User: The target is an Hpt domain-containing protein from Myxococcia.

Target sequence: MSERKPPIRSTQEDVPDLVQAIDRFVIGLAERIDAIQDAELQASLAELGRLAGALAGDADRLGYPGLALVARNAVSASTDGKRDAVQDAVVELTEIAQRVRQGHRGAA

Starting nanobody, numbered sequentially along the chain: DVQLQASGGGSVQAGGSLRLSCVASQNGSLSPFAGWYRQVPGSQRERVALILDRYTAFAGSVEGRFTISRDNAKNSIYLQMNNLKPEDSAVYYCRAYSEYDYWGQGTQVTVSS

Predicted complex (target, then binder):
Amino acid sequence: MSERKPPIRSTQEDVPDLVQAIDRFVIGLAERIDAIQDAELQASLAELGRLAGALAGDADRLGYPGLALVARNAVSASTDGKRDAVQDAVVELTEIAQRVRQGHRGAA
Amino acid sequence: DVQLQASGGGSVQAGGSLRLSCVASQNGSLSPFAGWYRQVPGSQRERVALILDRYTAFAGSVEGRFTISRDNAKNSIYLQMNNLKPEDSAVYYCRAYSEYDYWGQGTQVTVSS
Repeated sequence: MSERKPPIRSTQEDVPDLVQAIDRFVIGLAERIDAIQDAELQASLAELGRLAGALAGDADRLGYPGLALVARNAVSASTDGKRDAVQDAVVELTEIAQRVRQGHRGAA
Repeated sequence: DVQLQASGGGSVQAGGSLRLSCVASQNGSLSPFAGWYRQVPGSQRERVALILDRYTAFAGSVEGRFTISRDNAKNSIYLQMNNLKPEDSAVYYCRAYSEYDYWGQGTQVTVSS
């Protein structure tokens, strides 16, 4: 079974005042995801929650509601100490981040 | 089209080991995401193990008993399953995900007590 996963574009991409902020966010997204992955590997759930919370806020503001939702799920899972749920959220964040890069103009 | 072929299943007594293999028909198709899922009849597939570049994740029920690896030269991933339990009996599916979501046909693992 195979299905194409569509790129994800910002819902705010046509807002001139946000263009540069969106660009910086997408460019830096891989490093933020790497940091969240590192926190999970180290079982640093408090740090993971902090990083995911900051990511969720930026994603909401910059027009990535799906990314924000998954990031908030990671915060909730980390708060509850549910490691399998945290791992599932980290995987989904990584997947969504790839689609965000694919959808952004000028992303390599 | 990319095809994933899973193999290595079989029957084993509890406490035994098996090694599953998944071979992709095209180079690079097991990146960035590849992994193993399992399913018993009547249930949803569940994640067993996932490998990205250097990040791995395991279901809590298999942590410490299973390991996952990737061999890019052979376009393959492997699941080493040690100290198998009857609860590990299932059809095991490999998955690769990038722009497309690919699934193998599955290989049966049966663990008898």

All structures and binding outcomes discussed here are computed predictions, not measurements.

What happens on changing the nanobody's serine 98 to threonine?

Model: Ser98, in CDR3, only grazes the target's Gln98. Affinity is expected to stay about the same, so the starting design remains the baseline. Threonine makes no lasting contact, and the nanobody's Asp101 loses its backbone hydrogen bond to the target's Glu3. The extra methyl group seems to find nothing useful to touch.

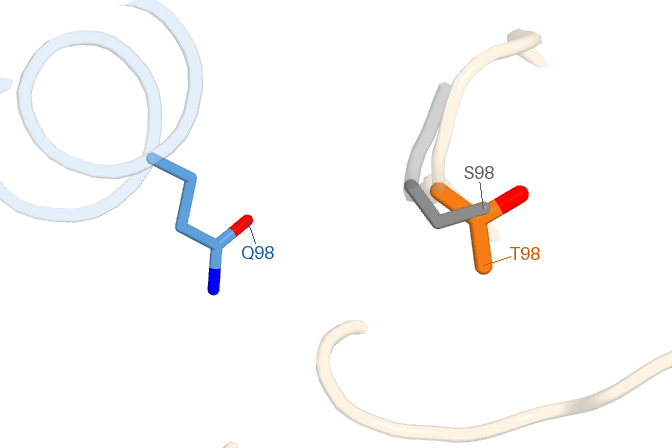
Serine 98 to threonine near the target's Gln98, with the old side chain gray, the new one orange and the target blue. Each close-up shows one of several predicted models, with close polar atoms joined by dashes; the text follows the consensus of the predictions, so the two can differ.

User: What about alanine 57 to leucine?

Model: Ala57, in CDR2, rests against the target's Gln87. The substitution is expected to reduce affinity and is dropped. Despite its size, leucine only brushes the target's Gln87 and Val91, which suggests that it does not settle against the helix in this setting.

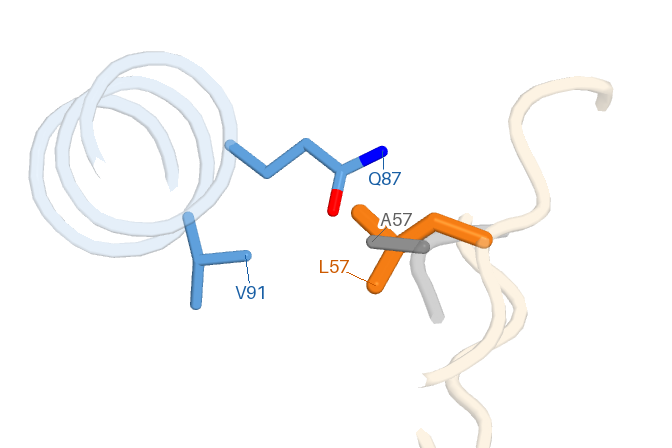
Alanine 57 to leucine, with the target's Gln87 and Val91.

User: And aspartate 101 to serine?

Model: Asp101, in CDR3, lies against the target's Lys5 and forms a backbone hydrogen bond with its Glu3. Serine is expected to reduce affinity, so aspartate stays. The backbone bond survives and the nanobody's Tyr100 gains contact with Glu3, but the Lys5 contact goes, as does a bond from framework Gly60 to the target's Asp84. A negative side chain probably suits the neighboring lysine better.

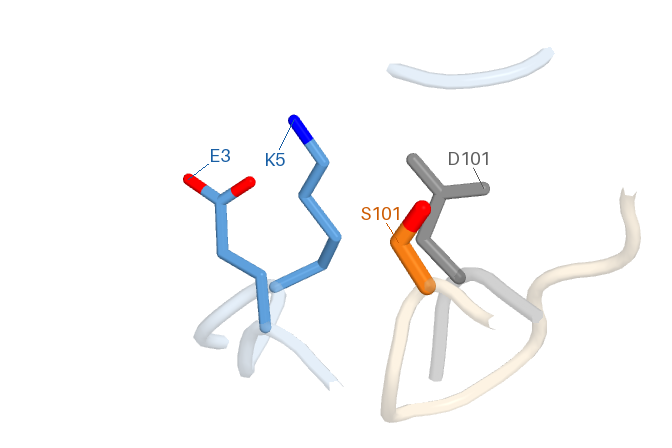
Aspartate 101 to serine, with the target's Glu3 and Lys5.

User: How does leucine 52 to aspartate fare?

Model: Leu52, in CDR2, leans on the target's Thr94. This variant is expected to reduce affinity sharply and is set aside. No reliable complex is predicted, so there are no new contacts to read. A plausible cause is the cost of shielding a charge from water where a nonpolar group used to sit.

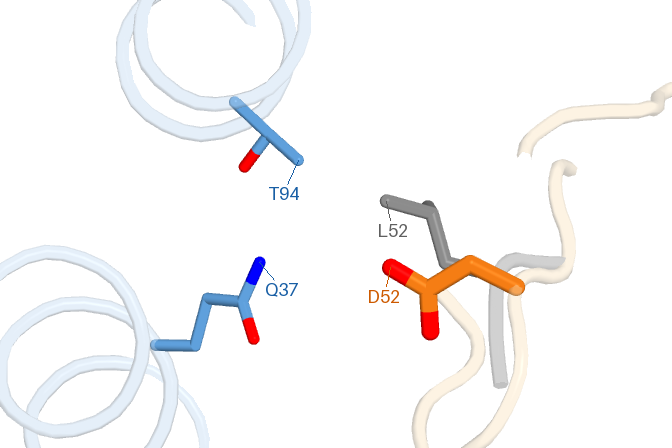
Leucine 52 to aspartate, overlaid on the baseline pose, with the target's Gln37 and Thr94.

User: Suppose we change tyrosine 55 to tryptophan and tyrosine 100 to aspartate.

Model: Tyr55, in CDR2, nestles among the target's Gln37, Glu40, Leu41 and Val90, and hydrogen bonds to Glu40. Tyr100, in CDR3, lies along the target's Arg4. Together the substitutions are expected to reduce affinity greatly, and the baseline is unchanged. The variant has no trustworthy placement on the target, and this result alone cannot say which substitution is responsible.

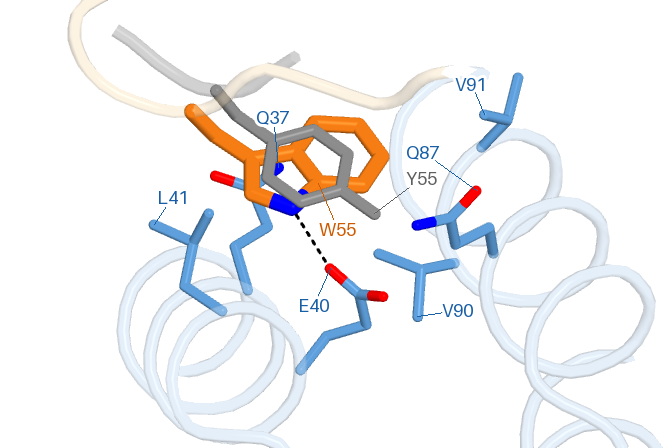
Tyrosine 55 to tryptophan, with the target's Gln37, Glu40, Leu41, Gln87, Val90 and Val91.

User: And tyrosine 55 to tryptophan with alanine 57 to leucine?

Model: Tyr55 has those same contacts, and Ala57 touches the target's Gln87. This pair is expected to enhance affinity and becomes the baseline. Trp55 keeps Gln37, Val90 and the Glu40 hydrogen bond, and reaches the target's Val91, while its close contact with Glu40 and Leu41 loosens. Leu57 sits against Gln87, which gains a bond from the nanobody's Phe58 backbone but loses one from its Arg47. Leu52 slips off the target's Thr94.

Leucine alone was unfavorable, so the gain probably comes from the larger ring or from the combination. This also makes Asp100 the likelier problem in the previous variant.

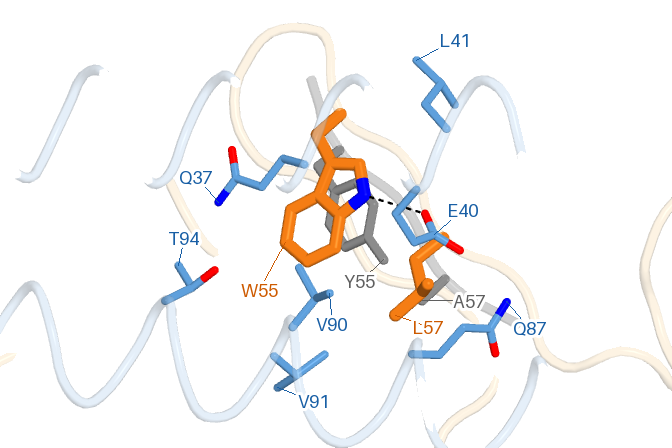
Tyrosine 55 to tryptophan and alanine 57 to leucine, with the target's Gln37, Glu40, Leu41, Gln87, Val90, Val91 and Thr94.

User: What does threonine 56 to valine do?

Model: Thr56, between those two positions, lightly touches the target's Glu40 and Leu41. Valine is expected to enhance affinity and is carried forward. It only skims Leu41, but the nanobody's Phe33 gains contact with the target's Val91, and Arg47 moves from Val91 to hydrogen bond with Gln87 again. Replacing a hydroxyl with a methyl may suit the nearby leucine or subtly reposition the loop.

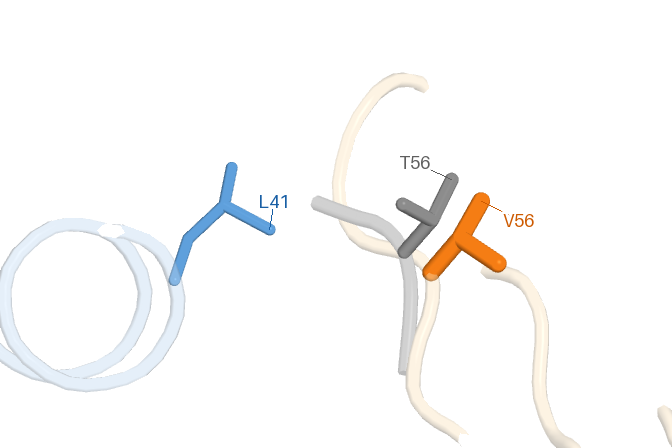
Threonine 56 to valine, with the target's Leu41.

User: What about serine 98 to threonine on this baseline?

Model: Ser98 now grazes the target's Gln98 and Gln102. Here threonine is expected to reduce affinity, so serine stays. The same faint contacts remain. The nanobody's Tyr100 loses the target's Glu3 but hydrogen bonds to Arg4, and Asp101 gains a salt bridge to the target's Lys5. These shifts do not explain the decline.

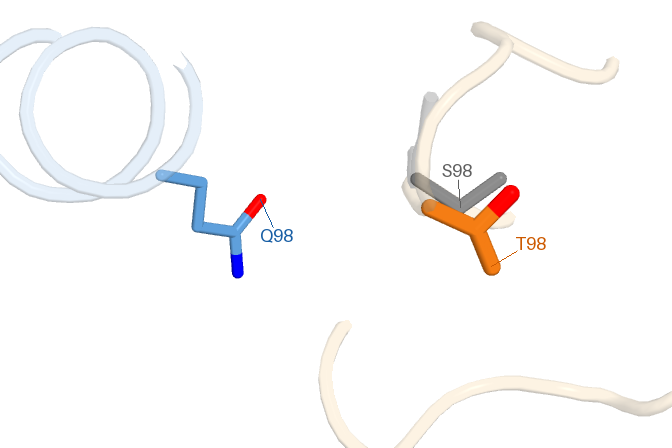
Serine 98 to threonine, with the target's Gln98.

User: And tyrosine 100 to glycine?

Model: Tyr100 covers Glu3 and Arg4 in the target's N-terminal strand. The substitution is expected to reduce affinity severely and is discarded. The prediction finds no convincing bound arrangement. Glycine removes the ring and makes the loop more flexible, and either could matter. Together with the earlier aspartate variant, this suggests that the strand needs a broad side chain against it.

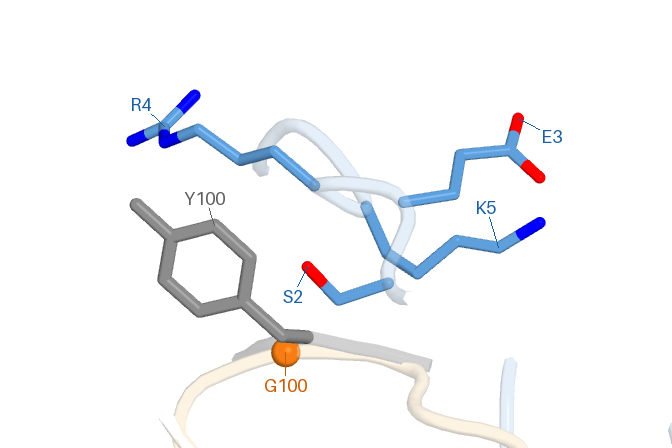
Tyrosine 100 to glycine, overlaid on the baseline pose, with the target's Ser2, Glu3, Arg4 and Lys5.

User: How about aspartate 101 to asparagine?

Model: Asp101 touches the target's Lys5 and bonds to the backbone of Glu3, whose like charge lies close by. Asparagine is expected to reduce affinity drastically, so the baseline holds. No dependable complex emerges. Both neutral replacements fare poorly, so attraction to Lys5 may outweigh repulsion from Glu3, though that does not explain why asparagine costs so much.

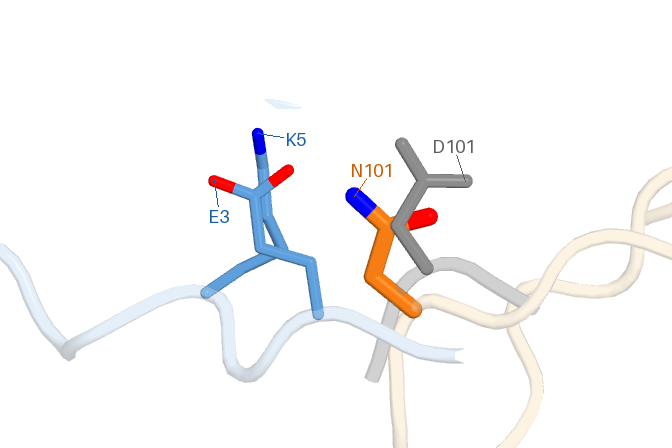
Aspartate 101 to asparagine, overlaid on the baseline pose, with the target's Glu3 and Lys5.

User: What comes of serine 29 to valine?

Model: Ser29, in CDR1, has no persistent contact with the target. This variant is expected to enhance affinity and becomes the baseline. Valine makes no contact either, but the nanobody's Leu52 returns to the target's Thr94 and Trp55 closes against Glu40, while Glu63 loses its salt bridge to the target's Arg83. The effect is presumably indirect, perhaps through the shape of CDR1.

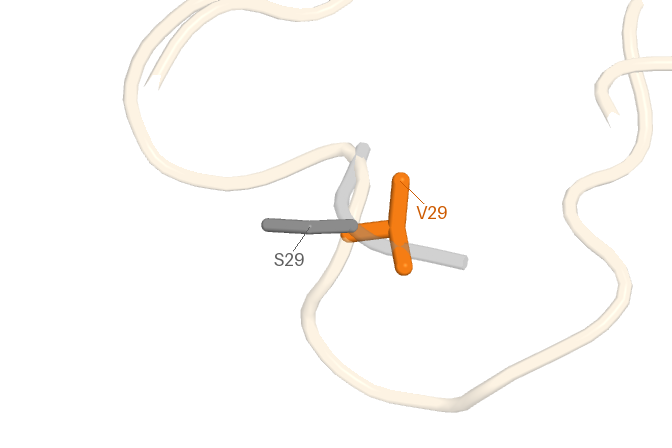
Serine 29 to valine, with no target residue near enough to draw.

User: And phenylalanine 33 to glycine?

Model: Phe33, in CDR1, spans the target's Val91, Thr94 and Glu95. Removing its ring is expected to reduce affinity, and phenylalanine is retained. Gly33 loses these contacts. The nanobody's Leu52 also leaves Thr94, Tyr97 leaves the target's Lys5, and Trp103 loses a backbone bond to the target's Met1, although Ser98 gains one to Lys5. The ring probably both covers the helix and supports its neighbors.

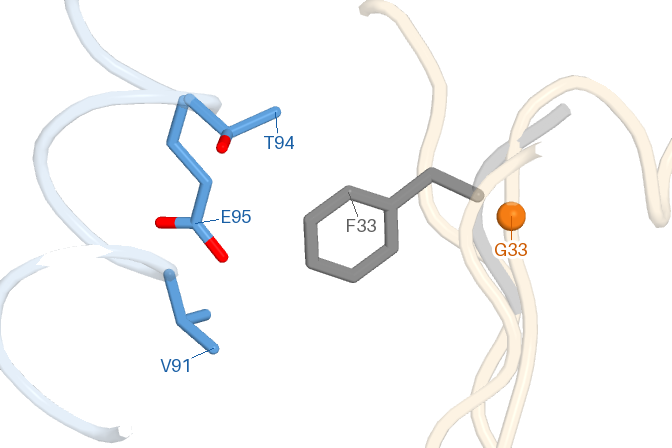
Phenylalanine 33 to glycine, with the target's Val91, Thr94 and Glu95.

User: What about tyrosine 97 to phenylalanine?

Model: Tyr97, in CDR3, touches the target's Lys5, Glu95 and Gln98, and hydrogen bonds to the Glu95 backbone. A large reduction in affinity is expected, so tyrosine stays. Phenylalanine keeps only the contact with Glu95, and the nanobody's Phe33, Leu52 and Trp55 each lose a contact too. The hydroxyl is the only difference, so its hydrogen bond likely anchors the ring between the target's helix and N-terminal segment.

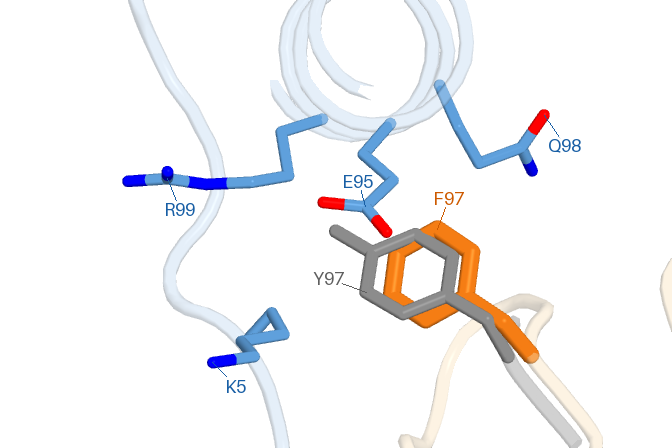
Tyrosine 97 to phenylalanine, with the target's Lys5, Glu95, Gln98 and Arg99.

User: How does phenylalanine 33 to proline compare with the baseline?

Model: Phe33 still rests on the target's Val91, Thr94 and Glu95. Proline is expected to reduce affinity steeply and is not kept. The binding geometry is too uncertain to interpret. Like glycine, proline lacks the aromatic surface, and it may also distort the backbone, which could account for the larger loss.

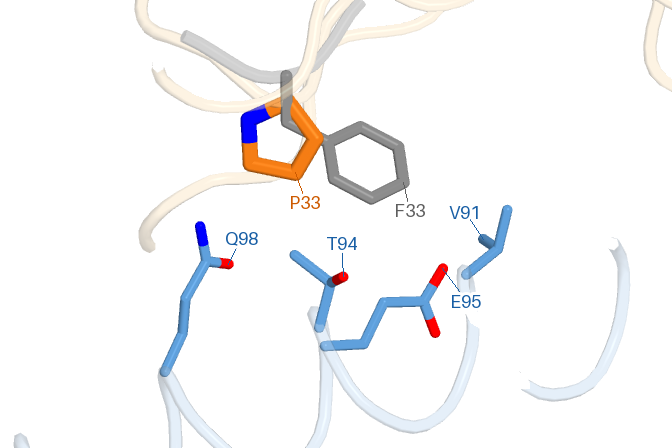
Phenylalanine 33 to proline, with the target's Val91, Thr94, Glu95 and Gln98.

User: And tyrosine 102 to serine?

Model: Tyr102, at the end of CDR3, lies against the target's Ser2. The variant is expected to reduce affinity, leaving the baseline as it is. Serine makes no lasting contact. The nanobody's Tyr97 gains the target's Val91, but Phe33, Leu52 and Trp55 lose their respective contacts with Glu95, Thr94 and Glu40. Serine is probably too short to help hold the target's N-terminus.

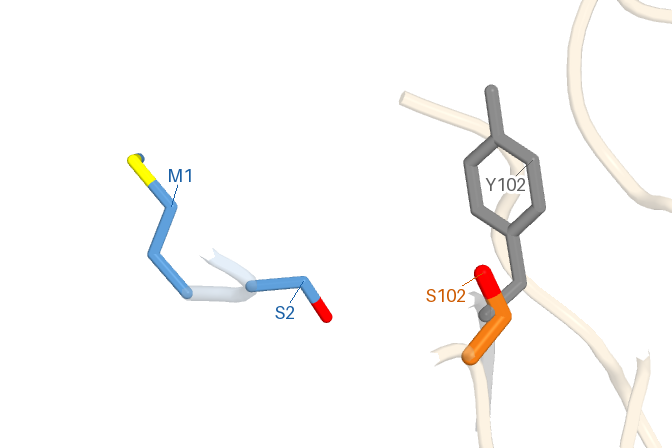
Tyrosine 102 to serine, with the target's Met1 and Ser2.

User: What happens with leucine 52 to valine?

Model: Leu52 sits against the target's Thr94. Valine is expected to enhance affinity and joins the baseline. It only brushes the target's Gln37 and Thr94, and the nanobody's Asp53 comes near the like-charged Asp34 of the target, so the contacts do not explain the gain. Given the aspartate result, a compact nonpolar side chain may fit best here.

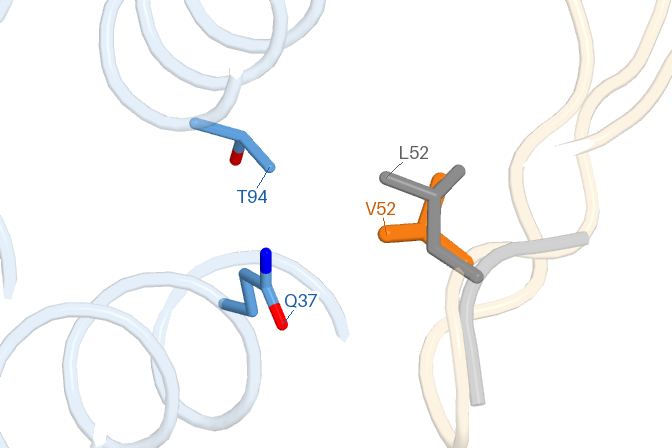
Leucine 52 to valine, with the target's Gln37 and Thr94.

User: Which design is best overall, and what does this target want from a binder?

Model: The best is that last variant, which adds Val29, Val52, Trp55, Val56 and Leu57 to the starting nanobody. Together they are expected to enhance affinity greatly, and the interface is predicted with confidence.

Final sequence: DVQLQASGGGSVQAGGSLRLSCVASQNGVLSPFAGWYRQVPGSQRERVALIVDRWVLFAGSVEGRFTISRDNAKNSIYLQMNNLKPEDSAVYYCRAYSEYDYWGQGTQVTVSS

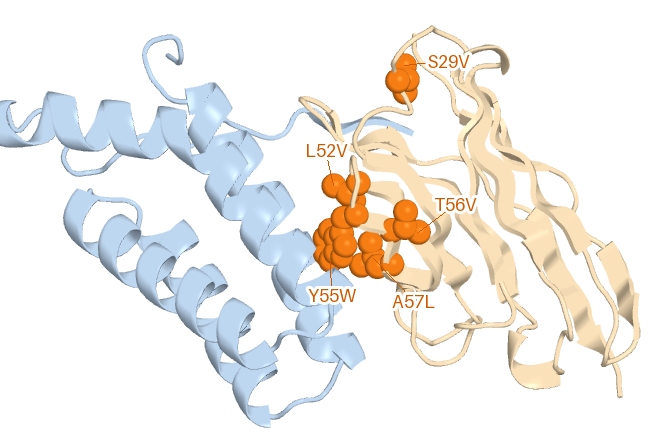
The final complex, with the target pale blue, the nanobody pale orange and the substituted side chains as orange spheres.

The predictions favor a binder that covers the target's helices while holding its N-terminal strand. On the helices, they favor aromatic rings: Phe33 over the target's Val91, Thr94 and Glu95, and Trp55 among its Gln37, Glu40, Leu41, Val90 and Val91. Leu57 is favored only in the company of Trp55, while valine suits nanobody positions 52 and 56 and, away from the interface, 29. The nanobody's Arg47, Glu63 and Arg95 form salt bridges with the target's Asp88, Arg83 and Glu95, respectively, though no variant tests them.

In CDR3, the predictions favor Tyr97 with its hydroxyl, Tyr100 and Tyr102 along the target's Ser2 to Arg4, and a negative Asp101 beside its Lys5. They disfavor shrinking the nanobody's aromatic residues, putting aspartate at 52 or neutralizing 101, and they show no benefit from threonine at 98.